# Designing a minibinder against a Bradyrhizobium alpha/beta hydrolase

This site on an alpha/beta hydrolase from an unclassified Bradyrhizobium poses a mixed chemical problem. A binder must satisfy the backbone hydrogen bonds of a target strand, cover hydrophobic side chains on the surrounding helices, and accommodate the polar groups between them. All structures and binding effects described here are computed, and none is measured.

Target sequence: MLSLELCGRHPDLASGLIMIDSIVLPPSHLREAPAIRQLVEGISGPNYLATSRANAWEIGCDYDDPARRKAIFDAYIRPPCEATPQYVAVSAFVNALSHDPEPAAATCRLPMAYISADVPMVNMARDLDRLQQLCPQLVVAKTMLAGHFNTIEVADQVNAMIERFLAVGMRPRAP

Starting 78-residue minibinder: MEFSVVLFYDKKKNRLIIMSPFMPSGEISEFLKLLEGIKVDPADPPPEIVDFSKLSDEEFLEFLKKYFPMFFDDDDDS

Backbone model:
Amino acid sequence: MLSLELCGRHPDLASGLIMIDSIVLPPSHLREAPAIRQLVEGISGPNYLATSRANAWEIGCDYDDPARRKAIFDAYIRPPCEATPQYVAVSAFVNALSHDPEPAAATCRLPMAYISADVPMVNMARDLDRLQQLCPQLVVAKTMLAGHFNTIEVADQVNAMIERFLAVGMRPRAP
Amino acid sequence: MEFSVVLFYDKKKNRLIIMSPFMPSGEISEFLKLLEGIKVDPADPPPEIVDFSKLSDEEFLEFLKKYFPMFFDDDDDS
């Protein structure tokens, strides 16, 4: 959300944007789902840490063996999740569900890439289709056999996609 | 739910700024260190979230200067 607002409204601050499995449009199927209401209630209440840890565990991929998944979670995901103040997490999540980035997206002319996870945890295909309608310059990629934390789970795939985009995919919106 | 990474490329400095809305991005940036010749700078989430659609362009720019000064870190030092 902030990324599209920054690049659309102040395009001189960056040369390009790469989004990695982030919420880019308000996902209508997520706003009304009982699981999302439960998540909002859980992170807003006294069980914040437990709720946040459980959600972070669930959105990671389990294609790797269980020991590797746990090692990644304990080393890289759980500590920053636990260190995030509750008010920050709640504000960020509520904003991601309620903010309309389409006006900013429609004006953004910067080169853009979106690297999605292998599972549809954050965006559905139609949400990415809508983003590509607003931003025809958007280059879409998907990591193979990885969950939401694909930057960690399959860093070699993500790094190769970033390098390729920076080398040959930096194409601004055509007039 | 936004544990993901957003990267802003700065061609002039050959730099990627890593942003996550509500998680410190420093640990995740370690996996991106393998990008040859590209500097990777983390950006922390702001202490507050506002509805950016209700900010004027000037107000939004001041918010960015306050919480994300790395976007305004010029080489010409003033």
């Amino acid at each position: 959300m902030l990324s599209l607002e920054l690049c659309g409204r102040h395009p001189d601050l960056a040369s390009g944007l790469i989004m990695i499995d982030s919420i880019v449009l308000p996902p209508s199927h997520l706003r009304e789902a009982p699981a999302i209401r439960q998540l909002v209630e859980g992170i807003s209440g006294p069980n914040y840490l437990a709720t946040s840890r459980a959600n972070a565990w669930e959105i990671g991929c389990d294609y790797d063996d269980p020991a590797r998944r746990k090692a990644i979670f304990d080393a890289y995901i759980r500590p920053p999740c636990e260190a995030t103040p509750q008010y920050v997490a709640v504000s960020a999540f509520v904003n991601a569900l309620s903010h309309d980035p389409e006006p900013a997206a429609a004006t953004c002319r910067l080169p853009m890439a979106y690297i999605s996870a292998d599972v549809p945890m954050v965006n559905m295909a139609r949400d990415l289709d809508r983003l590509q309608q607003l931003c025809p310059q958007l280059v879409v990629a998907k990591t193979m056999l990885a969950g939401h934390f694909n930057t960690i789970e399959v860093a070699d795939q993500v790094n190769a996609m970033i390098e390729r985009f920076l080398a040959v995919g930096m194409r601004p919106r055509a007039p | 739910m936004e544990f993901s990474v957003v990267l802003f490329y700065d061609k002039k400095k050959n730099r990627l700024i890593i942003m996550s809305p509500f998680m410190p991005s420093g640990e995740i940036s370690e996996f991106l260190k393998l990008l040859e010749g590209i500097k990777v700078d983390p950006a922390d989430p702001p202490p507050e979230i506002v509805d950016f659609s209700k900010l004027s362009d000037e107000e939004f720019l001041e918010f960015l200067k306050k919480y994300f000064p790395m976007f305004f870190d010029d080489d010409d030092d003033s």

Each trial alters the baseline, meaning the best design so far, and is compared with it. Substituted residues always belong to the binder. Because substitutions come in groups, explanations are inferences.

## Trial 1: Tyr9→Phe, Val50→Trp, Ser56→Leu

Tyr9, on the binder's first strand, pairs with the backbone of target Ser15 and Gly16 and lies against Leu166 and Met170. In the loops, Val50 grazes target Asn95 and the Ser56 backbone bonds to target Arg9.

Predicted binding is far weaker, and no reliable pose emerges. Lost hydroxyls or the bulky tryptophan could be responsible, but the contacts cannot settle it.

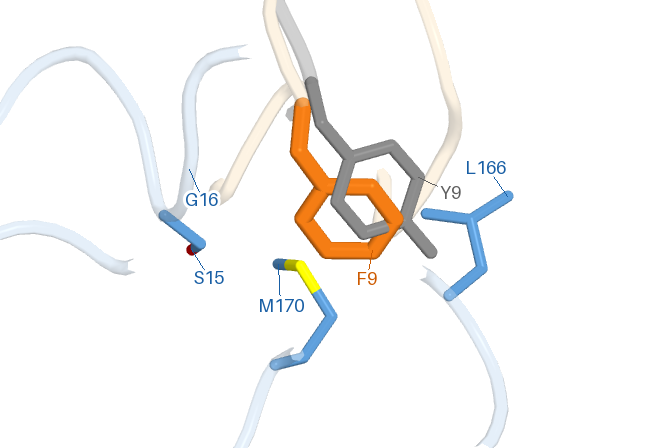
Tyr9→Phe near target Ser15, Gly16, Leu166 and Met170, with the old side chain gray, the new one orange and target residues blue. Dashes in these pictures mark polar contacts in a single prediction; a bond that most other predictions lack is treated as absent in the text.

## Trial 2: Leu7→Pro, Ile49→Val, Phe52→Ile, Phe68→Val

Strand residue Leu7 pairs with target Ile18 and touches Ile20 and Ile162. Among the loop residues, Ile49 meets target Ser91, Ala92 and Asn95, while Phe52 and Phe68 cover target Leu2.

The variant scores far below the baseline and cannot be placed with confidence. Proline lacks the amide hydrogen used in strand pairing, making it a likely cause, although the smaller loop side chains may contribute.

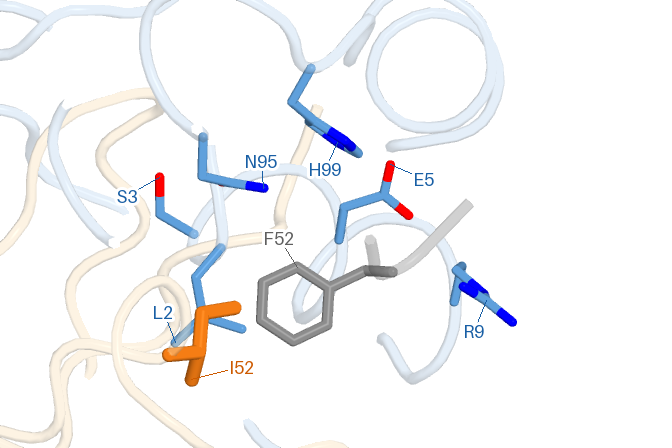
Phe52→Ile, with the variant laid onto the earlier pose, near target Leu2, Glu5 and Arg9.

## Trial 3: Val5→Ile, Pro24→Ala, Phe31→Met, Phe52→Asp

Val5 pairs with the target strand at Ile20. In the first helix, Pro24 touches target Pro80, and Phe31 lies against target Tyr76, Ile152 and Ala155. Phe52 covers target Leu2 and Glu5.

Computed binding goes down sharply, leaving the pose uncertain. Losing both aromatic rings probably costs hydrophobic contact, and Asp52 could repel target Glu5.

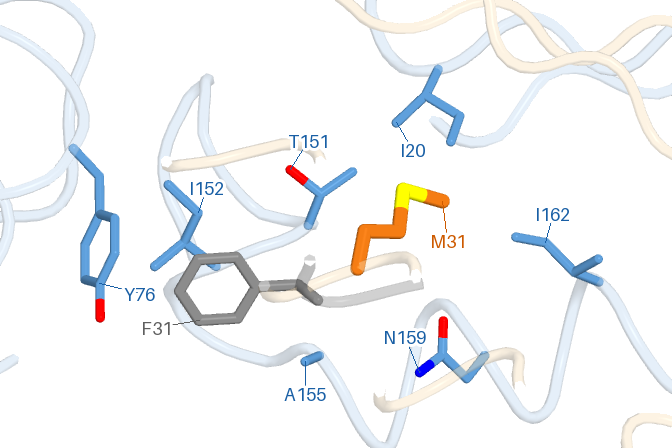
Phe31→Met among target Tyr76, Ile152, Ala155 and Asn159.

## Trial 4: Phe3→Tyr, Phe60→Asp, Phe72→Met

Strand residue Phe3 contacts target Ala56, Ile59, His148 and Phe149. Phe60, in the second helix, spans target Leu2, Glu5, Leu6, Arg9 and His10, and loop residue Phe72 touches target Leu13.

These substitutions are expected to reduce affinity greatly. No dependable pose results, but a carboxylate facing the target's leucines is a plausible liability.

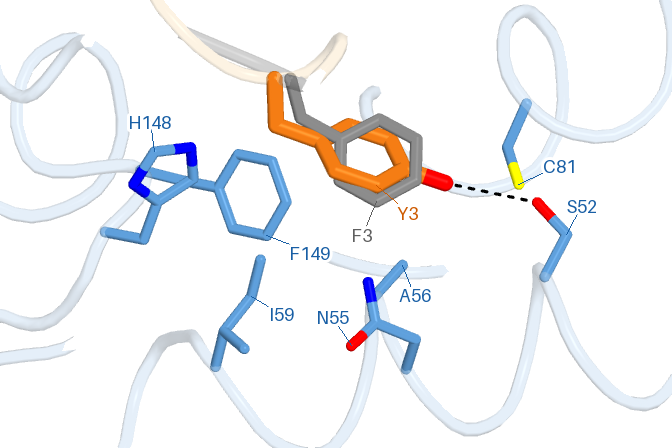
Phe3→Tyr near target Ala56, Ile59, His148 and Phe149.

## Trial 5: Met1→Tyr, Met19→His, Phe22→Ala, Ile49→Met

Loop residues Met1 and Phe22 only brush the target, near its Leu39 and Thr84 respectively. Met19, on the second strand, touches target Leu2, and Ile49 rests on the target helix around Ala92.

Predicted affinity is much lower, with no trustworthy pose to explain why. The starting design remains the baseline.

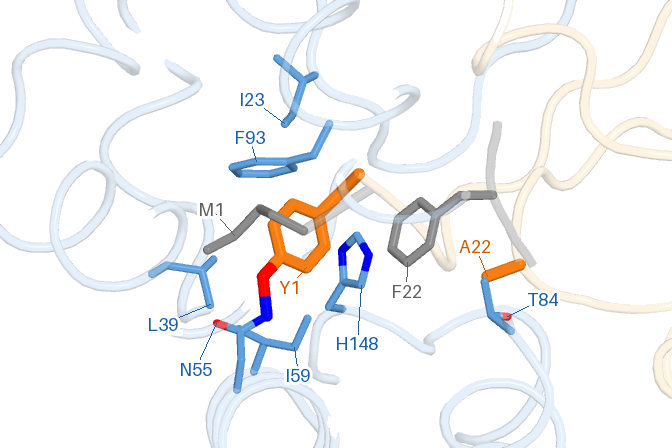
Met1→Tyr and Phe22→Ala near target Leu39, Asn55, Thr84 and Phe93.

## Trial 6: Phe3→Leu, Pro24→Phe, Leu35→Pro

Phe3 sits by target His148 and Phe149, Pro24 reaches only target Pro80, and loop residue Leu35 contacts target Asn159, Ile162 and Glu163.

Computed binding goes up, and all three substitutions are carried forward. Leu3 occupies a different patch, formed by target Ile23, Ala92, Phe93 and Ala96. Phe24 covers target Ile77, Pro80, Cys81 and Phe149, while Pro35 keeps only target Glu163. Positions 3 and 24 may cooperate, with the new ring taking over target Phe149 as the leucine settles elsewhere.

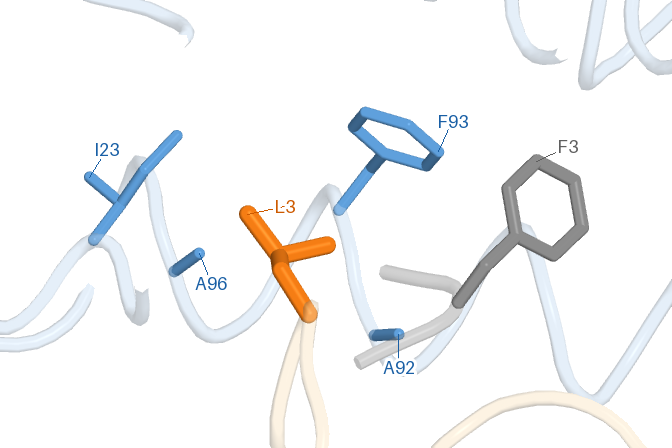
Phe3→Leu, with the old binder laid onto the new pose, near target Ile23, Ala92, Phe93 and Ala96.

## Trial 7: Tyr9→His, Phe24→Tyr, Ile49→Tyr

Tyr9 lies against target Leu166 and Met170, Phe24 fills the patch around target Pro80, and Ile49 now touches target Tyr87 and Ser91.

Predicted binding is essentially unchanged, so the baseline stays. His9 preserves the strand pairing and packing, Tyr24 loses target Phe149, and Tyr49 reaches target Leu2, Ala92 and Asn95. The substitutions may each be tolerated, or their effects may cancel.

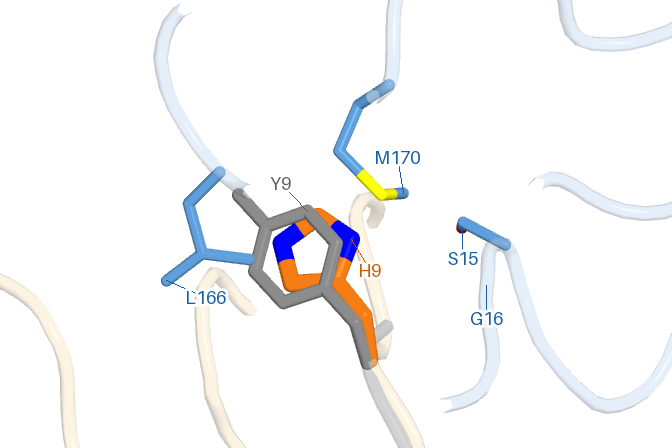
Tyr9→His beside target Ser15, Gly16, Leu166 and Met170.

## Trial 8: Ser4→Gly, Glu27→Val, Phe60→Leu

Strand residue Ser4 hydrogen-bonds to target Asp21 and His148. Glu27, in the first helix, touches target Pro80, and Phe60 stretches from target Leu2 to His10.

Predicted affinity is higher, and this variant becomes the baseline. Gly4 makes little contact, but neighboring Leu3 gains backbone pairing with target Ile23. Val27 meets target Tyr76, and Leu60 retains target Glu5, Arg9 and His10. Glycine's flexibility may let the pairing extend, and valine may suit the nonpolar surroundings better than glutamate.

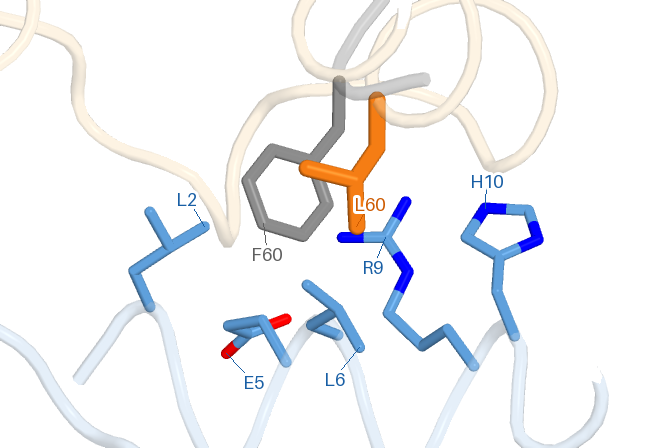
Phe60→Leu against target Leu2, Glu5, Leu6, Arg9 and His10.

## Trial 9: Glu2→Gly, Leu3→Phe, Phe24→Pro, Leu60→Phe

Loop residue Glu2 hydrogen-bonds to target Leu2 and Ser3. Leu3, Phe24 and Leu60, which revert to their starting identities, sit by target Phe93, Pro80 and Arg9 respectively.

This combination scores below the baseline. Gly2 hardly reaches the target, Phe3 moves to target Ile77, Cys81 and Phe149 and loses its pairing with Ile23, and Pro24 holds only target Pro80. Phe60 regains target Leu2 and Leu6, apparently without offsetting these losses.

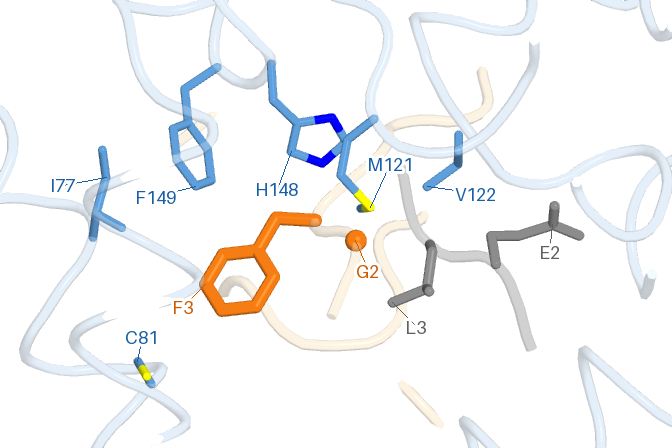
Leu3→Phe and Glu2→Gly, with the old binder laid onto the new pose, near target Ile77, Cys81, His148 and Phe149.

## Trial 10: Val6→Asp, Asp10→Asn, Met23→Asn, Leu64→Ile

On the first strand, Val6 touches target Ser3 and Asp10 skims target Ser15. Loop residue Met23 contacts target Thr84, and Leu64, in the second helix, meets target Leu6.

The set is expected to enhance affinity and joins the baseline. Asp6 hydrogen-bonds to target Ser3 and Ser22, Ile64 adds target Leu13, and both asparagines make little contact. Binder Met1 also gains target Leu39, Ile43 and Ser52. Giving the serine hydroxyls a polar partner is a plausible benefit, though it is not tested alone.

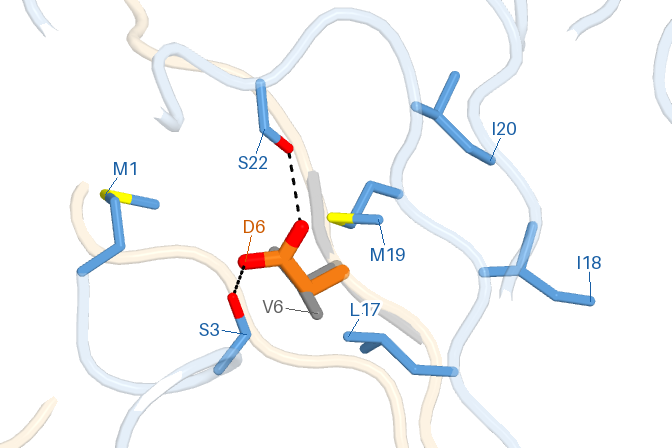
Val6→Asp near target Ser3, Leu17, Met19 and Ser22.

## Trial 11: Leu3→Phe, Ile28→Glu, Phe31→Leu, Phe52→Met

Leu3 contacts target Ala92 and Phe93, and Phe52 covers target Leu2 and Glu5. In the first helix, Ile28 touches target Thr151, while Phe31 lies by target Ala155 and bonds through its backbone to Asn159.

Computed binding goes down steeply. Phe3 and Met52 preserve the earlier contacts and Glu28 hydrogen-bonds to target Thr151, but Leu31 loses target Ala155 and Asn159. That loss, or partial burial of the new charge, may account for the result.

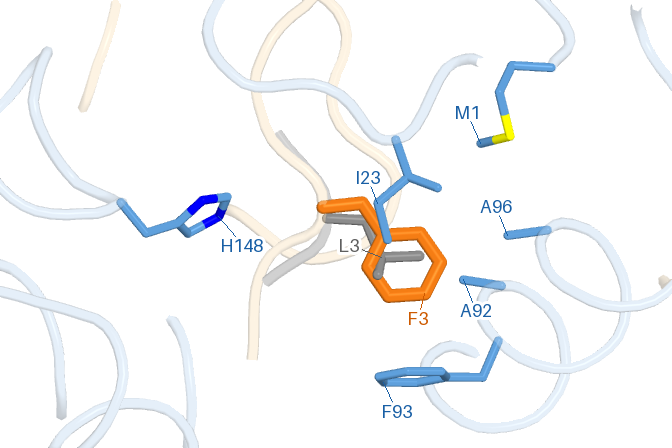
Leu3→Phe beside target Ile23, Ala92, Phe93 and Ala96.

## Trial 12: Leu7→Tyr, Phe22→Ile, Ser53→Arg

Leu7 nestles among target Ile18, Ile20 and Ile162. Phe22 now covers target Thr84, Ala89 and Ala92, while loop residue Ser53 is peripheral.

Predicted binding is much weaker. Tyr7 keeps the same partners, Ile22 shifts to target Cys81 and Thr84, and Arg53 meets target His99. Tyrosine may be too large or polar for the isoleucine cluster, although the contacts do not establish this.

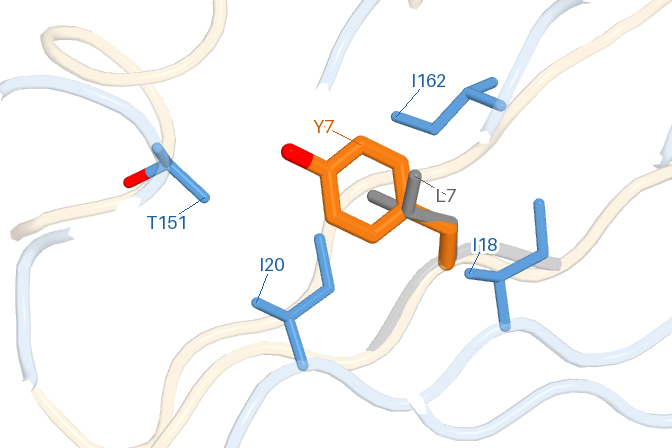
Leu7→Tyr among target Ile18, Ile20, Thr151 and Ile162.

## Trial 13: Val5→Ala, Asp57→Leu, Leu61→Lys

The Val5 backbone bonds to target Ile20 and Ser22. In the second helix, Asp57 forms a salt bridge with target Arg9, and Leu61 touches target His10.

Predicted affinity is lower. Ala5 keeps its strand pairing but loses target Ser22, Leu57 replaces the salt bridge with packing, and Lys61 still meets target His10. The missing charge pair may matter, as may binder Met1 losing its hydrogen bonds to target Ser52.

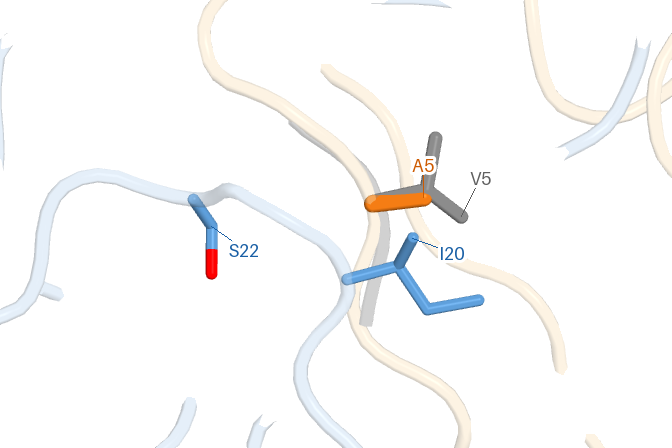
Val5→Ala beside target Ile20 and Ser22.

## Trial 14: Leu3→Ala, Phe8→Gln, Phe31→Ser, Phe68→Leu

Strand residue Phe8 sits among target Ser3, Leu6, Cys7, Ala14 and Leu17. Leu3, Phe31 and Phe68 touch target Phe93, Tyr76 and Leu2 respectively.

The design scores far below the baseline, and its pose shifts. Ala3 ends up by target Tyr76, Gln8 has no stable contact, and Ser31 and Leu68 only graze the surface. Removing several hydrophobic anchors together probably unseats the binder.

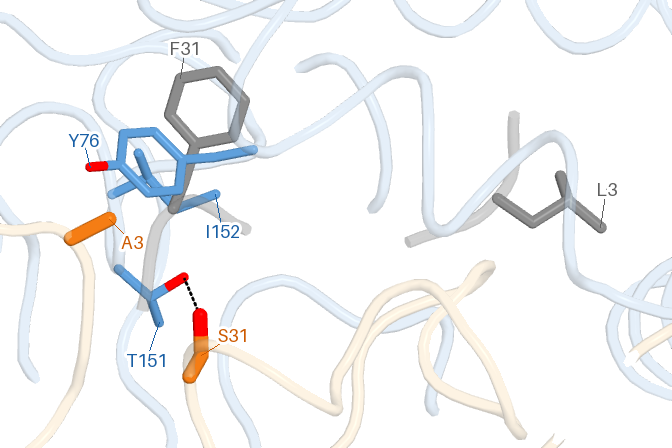
Leu3→Ala and Phe31→Ser, with the old binder laid onto the new pose, near target Tyr76, Thr151 and Ile152.

## Trial 15: Glu2→Leu, Asp6→Phe, Phe31→Trp, Leu60→Tyr

Glu2 now hydrogen-bonds to target His148, and Asp6 to target Ser3 and Ser22. Phe31 lies against target Tyr76, and Leu60 against target Glu5, Arg9 and His10.

Together these substitutions are expected to reduce affinity substantially. Leu2 moves to target Ile59, Met121 and Val122, Phe6 and Tyr60 broaden their contacts, and Trp31 keeps the old ones. The added packing apparently cannot make up for crowding or for the hydrogen bonds lost at binder positions 1, 2 and 6.

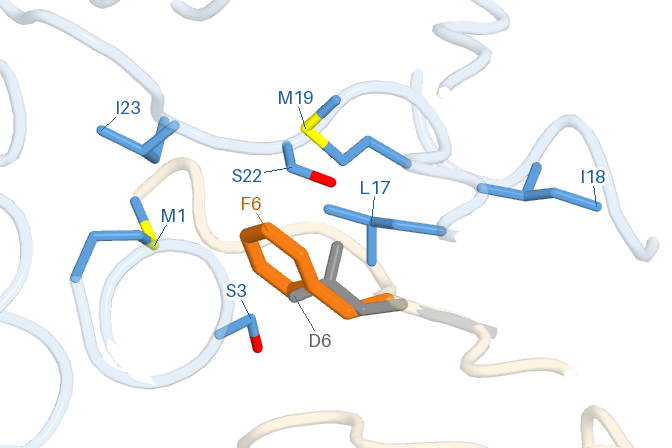
Asp6→Phe near target Ser3, Leu17, Met19 and Ser22.

## The resulting design and what the target wants

The best design comes from trial 10 and also carries the substitutions of trials 6 and 8. Its predicted binding is far stronger than that of the start, and its interface is modelled with confidence.

Final sequence: MELGVDLFYNKKKNRLIIMSPFNFSGVISEFLKLPEGIKVDPADPPPEIVDFSKLSDEELLEFIKKYFPMFFDDDDDS

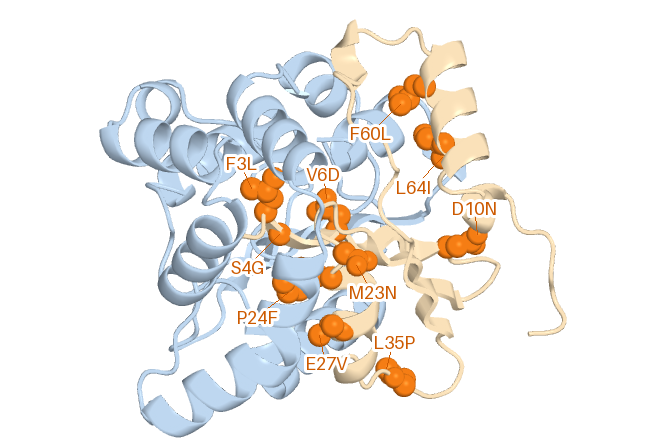
The final complex, with the target pale blue, the binder pale orange and side chains that differ from the start as orange spheres.

The predictions favor a binder strand whose positions 3, 5, 7 and 9 pair with the target backbone from Ile23 to Ser15. Along it, the best combination has leucine at 3 and 7, glycine at 4, aspartate at 6 facing the target's serines, and phenylalanine at 8.

Around that strand, they favor binder Phe24 against target Pro80 and Phe149, and binder Val27 and Phe31 against target Tyr76 and Ile152. Binder Phe52, Leu60 and Ile64 give the target's first helix nonpolar cover, while binder Asp57 pairs with target Arg9.

They argue against proline within the pairing strand, new charges on hydrophobic patches, and bulk added at the expense of hydrogen bonds. Every variant that replaces Phe31 scores far below its baseline, but always alongside other substitutions, so these preferences are firmer for combinations than for any single residue.